# Reading an Interface: A Minibinder Against TB7.3

The target is biotinylated protein TB7.3 from Actinomycetes, possibly one domain of it.

Target sequence: MIEVRSEMVASVWKITASIGEAVQPDSVVVVLESMKMEIPVLAGAAGTIDALHVSEGDSVDEDGLIATIRP

Starting binder sequence: MDDREDLTEEELMQLFLRFIYRAARRIARYRRERGDGDAVRRIVRVYKDWFYRMFERLREQSGDEELLRLFRAKYRFLILMAAR

Every structure and every outcome below is computed; no measured affinity backs any of them.

## Round 1: position 34

Q: The swap is R to L at position 34, in the binder's helix 1. The old R34 only grazes the target's I2 and A45. What happens when this long, charged side chain becomes a greasy one?

A: The swap is predicted to weaken binding, so the starting design remains the best design so far. The model does not place L34 with confidence, and the old contacts were slight. The contacts therefore don't explain the loss.

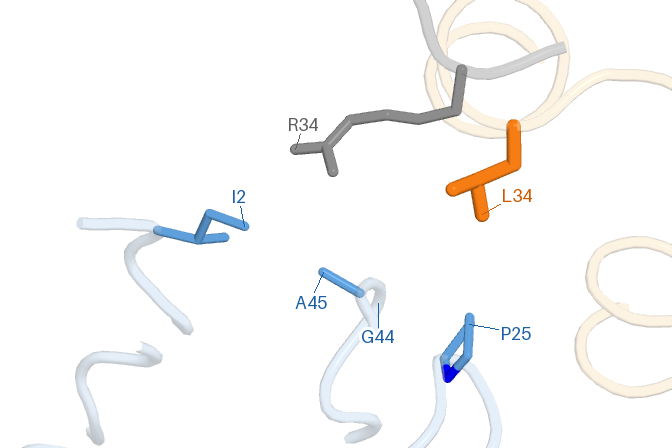
R to L at position 34, with the old side chain in gray, the new one in orange and the target's I2, P25, G44 and A45 in blue. Dashes in these pictures mark polar contacts in a single prediction; the text counts only contacts that most of the models share.

## Round 2: position 22

Q: The swap is R to H at position 22, in helix 1. R22 lies against the target's E7 and E62 and forms a salt bridge with E62. Does a shorter side chain with a weaker claim to positive charge do the same job?

A: Predicted binding stays about level, and the swap is not carried forward. H22 hydrogen-bonds to the target's E7 and rests against it, but the salt bridge to E62 is gone, and the binder's F19 loses its contact with E7. Perhaps the new hydrogen bond offsets part of what the lost charge pairing gave.

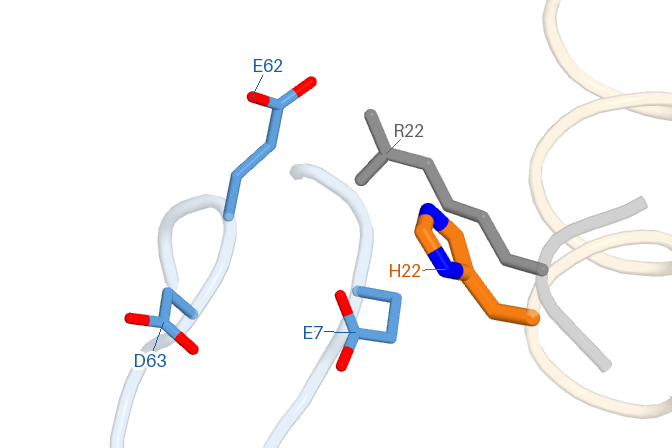
R to H at position 22, beside the target's E7, E62 and D63.

## Round 3: position 30

Q: The swap is Y to F at position 30, in helix 1. Y30 packs against the target's P25 and G44. F keeps the aromatic ring and drops only the hydroxyl. Does the hydroxyl matter?

A: Hardly, by this model: the complex is predicted to be about as stable as before, and the best design so far keeps Y30. F30 still covers P25 but no longer touches G44. Elsewhere the binder's D6 loses its salt bridge with the target's K36, and W50 loses I39. The ring is probably the larger part of what this residue offers.

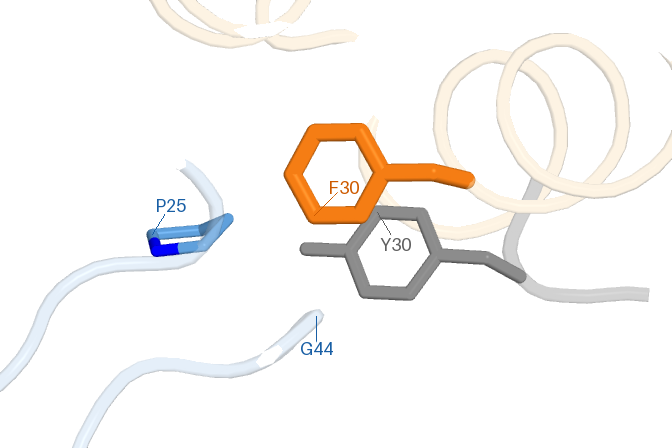
Y to F at position 30, beside the target's P25 and G44.

## Round 4: position 54

Q: The swap is M to V at position 54, in helix 2. M54 packs on the target's M37. V is also greasy, but shorter and branched. Is the lost length a cost or a relief?

A: This swap is predicted to strengthen binding, and V54 is carried forward. It still packs on M37, while the binder's L12 gains contact with the target's M35 and W50 gives up I39. A smaller side chain may simply fit this spot more easily.

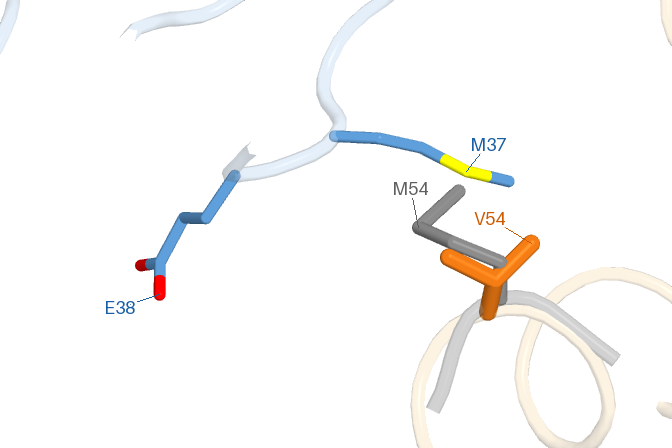
M to V at position 54, beside the target's M37 and E38.

## Round 5: position 54 again

Q: The swap is V to A at position 54. V54 packs on the target's M37, and A trims the side chain to a single methyl group. Does going smaller still help or hurt?

A: The complex is predicted to be stabilized again, and A54 joins the best design so far. A54 itself only brushes M37. Its neighbors change more: the binder's W50 now packs on M37 and I39, and V46 reaches P40, although R57 loses its hydrogen bond to the backbone of K36. One plausible reading is that the small residue leaves room for W50 to settle against the target.

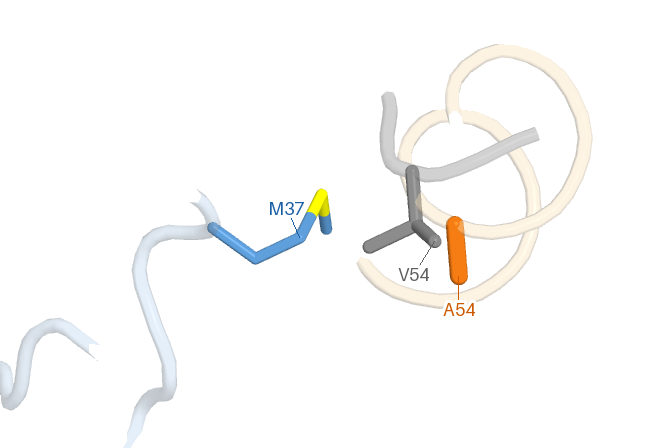
V to A at position 54, beside the target's M37.

## Round 6: position 50

Q: The swap is W to S at position 50, in helix 2. W50 packs on the target's M37, I39 and P40, and hydrogen-bonds to the backbone of E38. S is small and polar, yet it can still hydrogen-bond. Is that enough?

A: The swap is predicted to weaken binding by a large margin, and W50 stays. S50 does keep the hydrogen bond to E38 and some contact with P40, but M37 and I39 are lost. New contacts elsewhere, including a salt bridge from the binder's R53 to E38, do not make up for it. The likely loss is the broad greasy surface of the W.

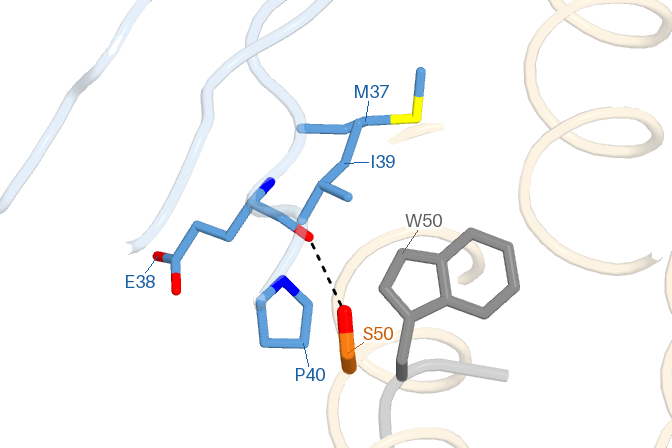
W to S at position 50, beside the target's M37, E38, I39 and P40.

## Round 7: position 50 again

Q: The swap is W to A at position 50. The same W50 contacts are at stake: M37, I39, P40 and the backbone of E38. A is nonpolar like much of W, but tiny. Does keeping the greasy character without the size work?

A: The complex is predicted to be strongly destabilized, and W50 stays in the best design so far. A50 touches only P40, and the hydrogen bond goes too. The binder's R53 again pairs with E38, without rescuing the design. Taken with the S swap, this suggests that the size of the aromatic side chain matters here.

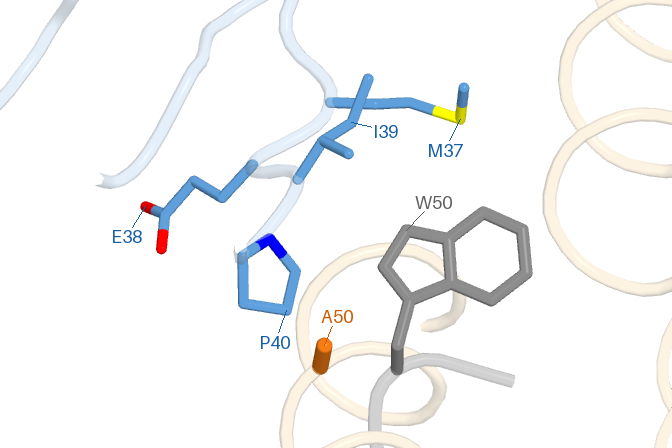
W to A at position 50, beside the target's M37, E38, I39 and P40.

## Round 8: positions 15 and 22

Q: Two swaps come together in helix 1: L to W at position 15 and R to Y at position 22. L15 packs on the target's M35. R22 now packs on E7 and forms salt bridges with the target's E7, E62 and D63. What do two larger aromatics do here?

A: Together they are predicted to weaken binding, and neither is kept. W15 packs on M37 instead of M35, while Y22 covers E7, M8 and I39 but gives up all three salt bridges. The binder's pose shifts, and F16 loses both M35 and M37. The extra bulk may be hard to fit, but the pair cannot be separated.

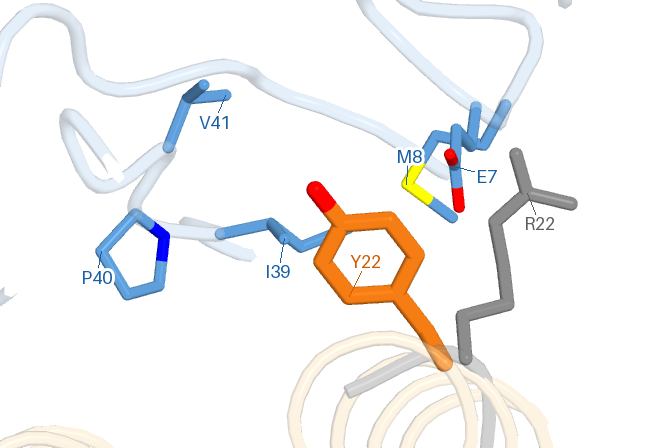
R to Y at position 22, with the old binder laid onto the new pose, beside the target's E7, M8, I39, P40 and V41.

## Round 9: position 15

Q: The swap is L to A at position 15. L15 packs on the target's M35. A is still nonpolar but much smaller. Can this position afford to shrink, as position 54 did?

A: No: the swap is predicted to weaken binding greatly, and L15 stays. A15 still touches M35, but the binder's F16 loses M35, and W50 loses M37. Less greasy surface against the target is the probable cost.

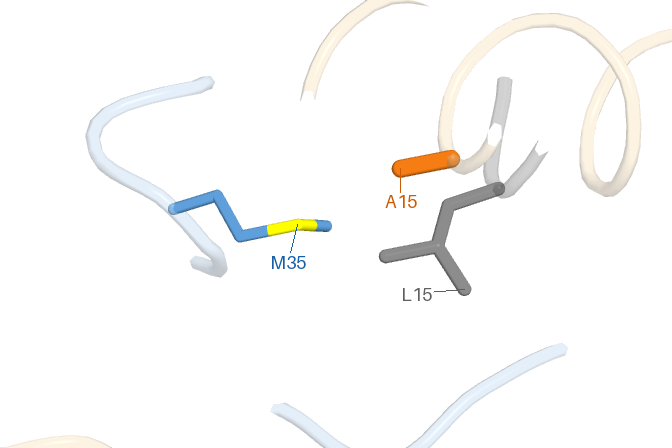
L to A at position 15, beside the target's M35.

## Round 10: positions 12 and 16

Q: Two swaps come together in helix 1: L to R at position 12 and F to H at position 16. L12 packs on the target's M35, and F16 on M35 and M37. How does this methionine-rich patch take to more polar partners?

A: The pair is predicted to destabilize the complex badly, and both original residues stay. R12 still lies along M35 and H16 still meets M37, but H16 loses M35, and the binder's W50 loses M37. Polar or charged groups probably suit this greasy patch poorly, though the round doesn't show which swap does the harm.

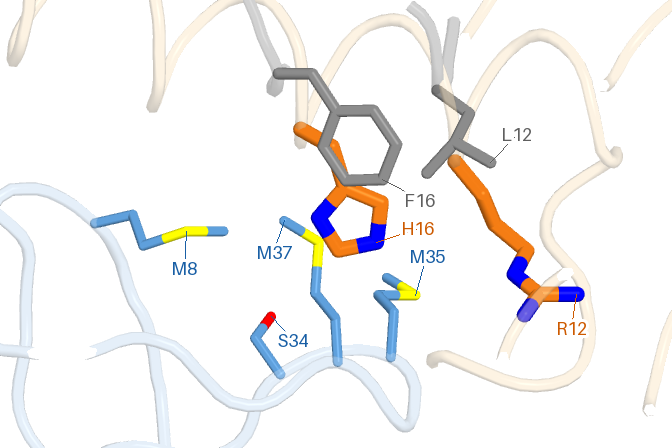
F to H at position 16 and L to R at position 12, beside the target's M8, S34, M35 and M37.

## Round 11: position 47

Q: The swap is Y to W at position 47, in helix 2. Y47 packs on the target's L42. W is also aromatic, but larger. Does more ring mean more contact?

A: It does not, and the swap is predicted to weaken binding by a wide margin. Y47 stays in the best design so far. W47 comes only marginally close to P40 and L42, perhaps because the bulkier side chain does not fit the space that Y fills.

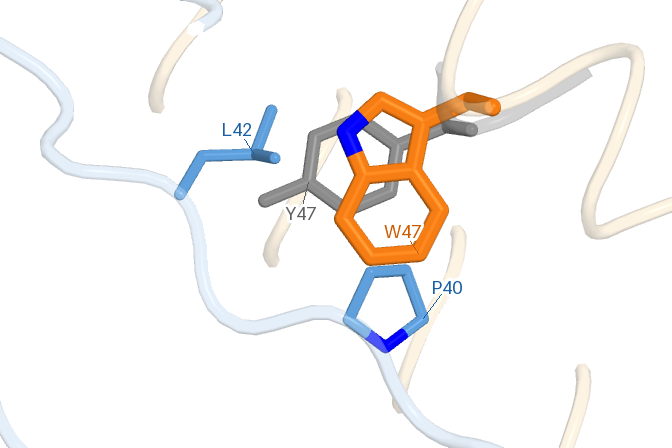
Y to W at position 47, beside the target's P40 and L42.

## Round 12: positions 22 and 63

Q: Two swaps come together: R to K at position 22, in helix 1, and G to D at position 63, in a binder loop. R22 packs on the target's E7 and pairs with E7, E62 and D63. The binder's G63 has no steady contact with the target. Is one positive charge as good as another?

A: Predicted binding is about unchanged, and neither swap is carried forward. K22 holds the salt bridge with E62, packs on E7 and hydrogen-bonds to its backbone, while the binder's D63 still touches nothing steadily. Keeping the positive charge may be why so little changes, though the two swaps are not tested apart.

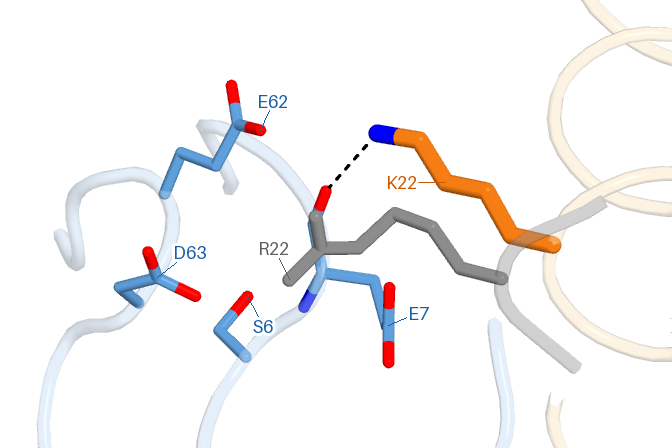
R to K at position 22, beside the target's S6, E7, E62 and D63.

## Round 13: position 57

Q: The swap is R to D at position 57, in helix 2. R57 hydrogen-bonds to the backbone of the target's M35 and packs on M37. D is shorter and carries the opposite charge. What is left of those contacts?

A: Nothing steady is left, and the complex is predicted to be far less stable. R57 stays. The pose shifts, and the binder's F16, R26 and V46 lose contacts with M35, E7 and P40 respectively. The short D probably cannot reach what the long R reaches.

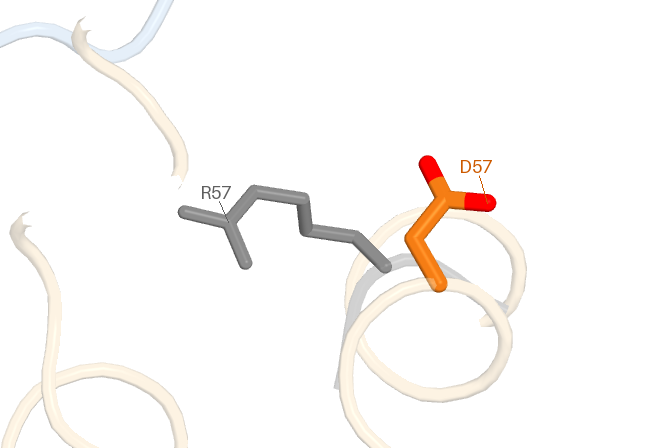
R to D at position 57, with the old binder laid onto the new pose and no target residue close enough to be drawn.

## Round 14: positions 12 and 46

Q: Two swaps come together: L to Y at position 12, in helix 1, and V to Y at position 46, in helix 2. L12 packs on the target's M35, and V46 on P40 and L42. Can these greasy spots take a larger, partly polar ring?

A: Together the swaps are predicted to weaken binding severely, and both are dropped. The model places neither new side chain with confidence, so their contacts cannot be read. Excess size is a possible cause, but the blame cannot be divided between them.

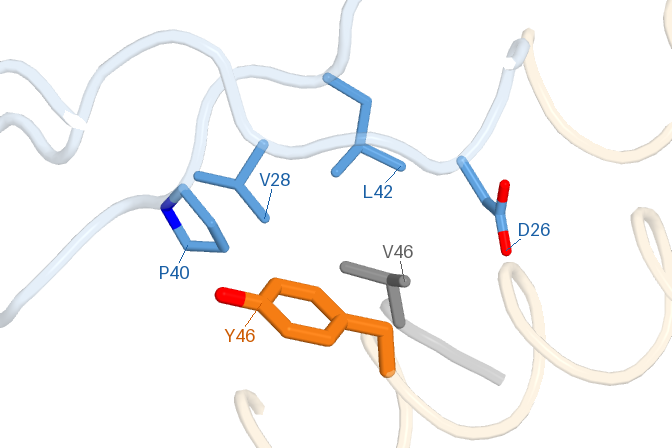
V to Y at position 46, beside the target's D26, V28, P40 and L42.

## Round 15: positions 7 and 18

Q: Two swaps come together: L to W at position 7, in a loop, and R to K at position 18, in helix 1. L7 barely reaches the target's M35, and R18 forms a salt bridge with E62. What do a larger aromatic and a like-charged replacement bring?

A: The pair is predicted to strengthen binding, and both swaps are carried forward. W7 packs on M35 and K36, while K18 keeps the salt bridge with E62. The binder's L15 also gains M8 and S34, and F19 gains P40, though F16 loses M35 and V46 loses P40. The added surface of W7 is a likely contributor, but the two swaps are never separated.

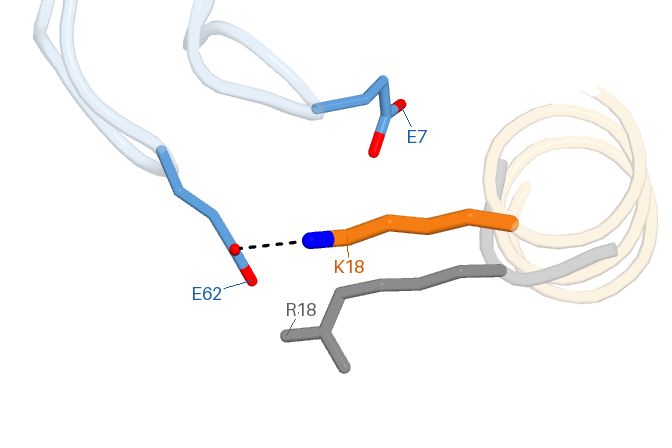
R to K at position 18, beside the target's E7 and E62.

## Round 16: position 30 again

Q: The swap is Y to V at position 30. Y30 packs on the target's P25. V is greasy but has no ring. Is greasiness enough?

A: Apparently not: the swap is predicted to destabilize the complex heavily, and Y30 stays. V30 barely meets P25 and G44, and the binder's L15 loses M8 and S34. Since F at this position left the prediction about level, the ring seems to be what counts.

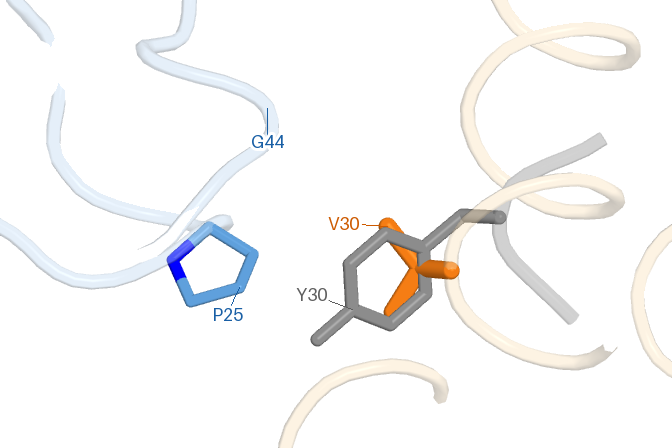
Y to V at position 30, beside the target's P25 and G44.

## The best design overall

The best design overall is the one from round 15. It differs from the start by W7, K18 and A54, and its predicted binding is far stronger than the starting design's.

Final binder sequence: MDDREDWTEEELMQLFLKFIYRAARRIARYRRERGDGDAVRRIVRVYKDWFYRAFERLREQSGDEELLRLFRAKYRFLILMAAR

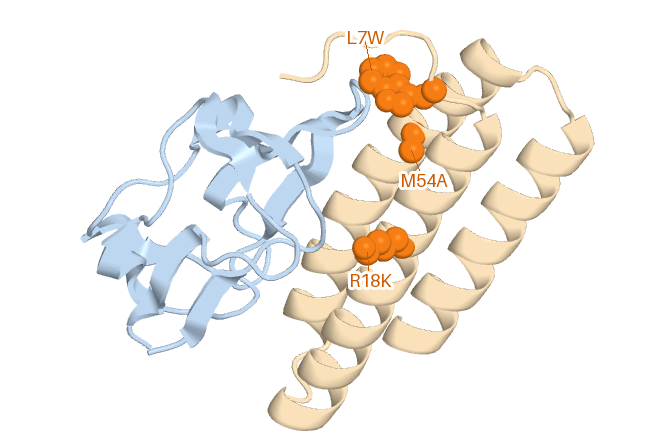
The whole final complex, with the target in pale blue, the binder in pale orange and the side chains that differ from the start as orange spheres.

## What this target wants from a binder

The predictions favor a greasy center with charged edges. At the center lie the target's M35, M37, I39, P40 and L42. W50 is the clearest anchor there, since both small replacements fail badly. L15 needs more bulk than A offers, while Y47 does not gain from becoming W. L12, F16 and V46 also face this region, and keeping them greasy looks prudent, but they were changed only in pairs. Position 54 is the exception: it does better as it shrinks from M to V to A.

At one edge, position 30 wants an aromatic ring over P25, with or without the hydroxyl. At position 7, W covers M35 and K36 in the best design, though its benefit is not separated from that of K18.

The target's E7, E62 and D63 form an acidic edge that suits positive side chains. K18 pairs with E62, and R22 with all three. Even so, position 22 is forgiving: H leaves the prediction about level, as does K alongside a loop change. R57 should stay long enough to reach the backbone of M35, and D there is heavily penalized.

What to avoid, then, is shrinking W50 or L15, removing the ring at position 30, or assuming that a bigger aromatic always helps.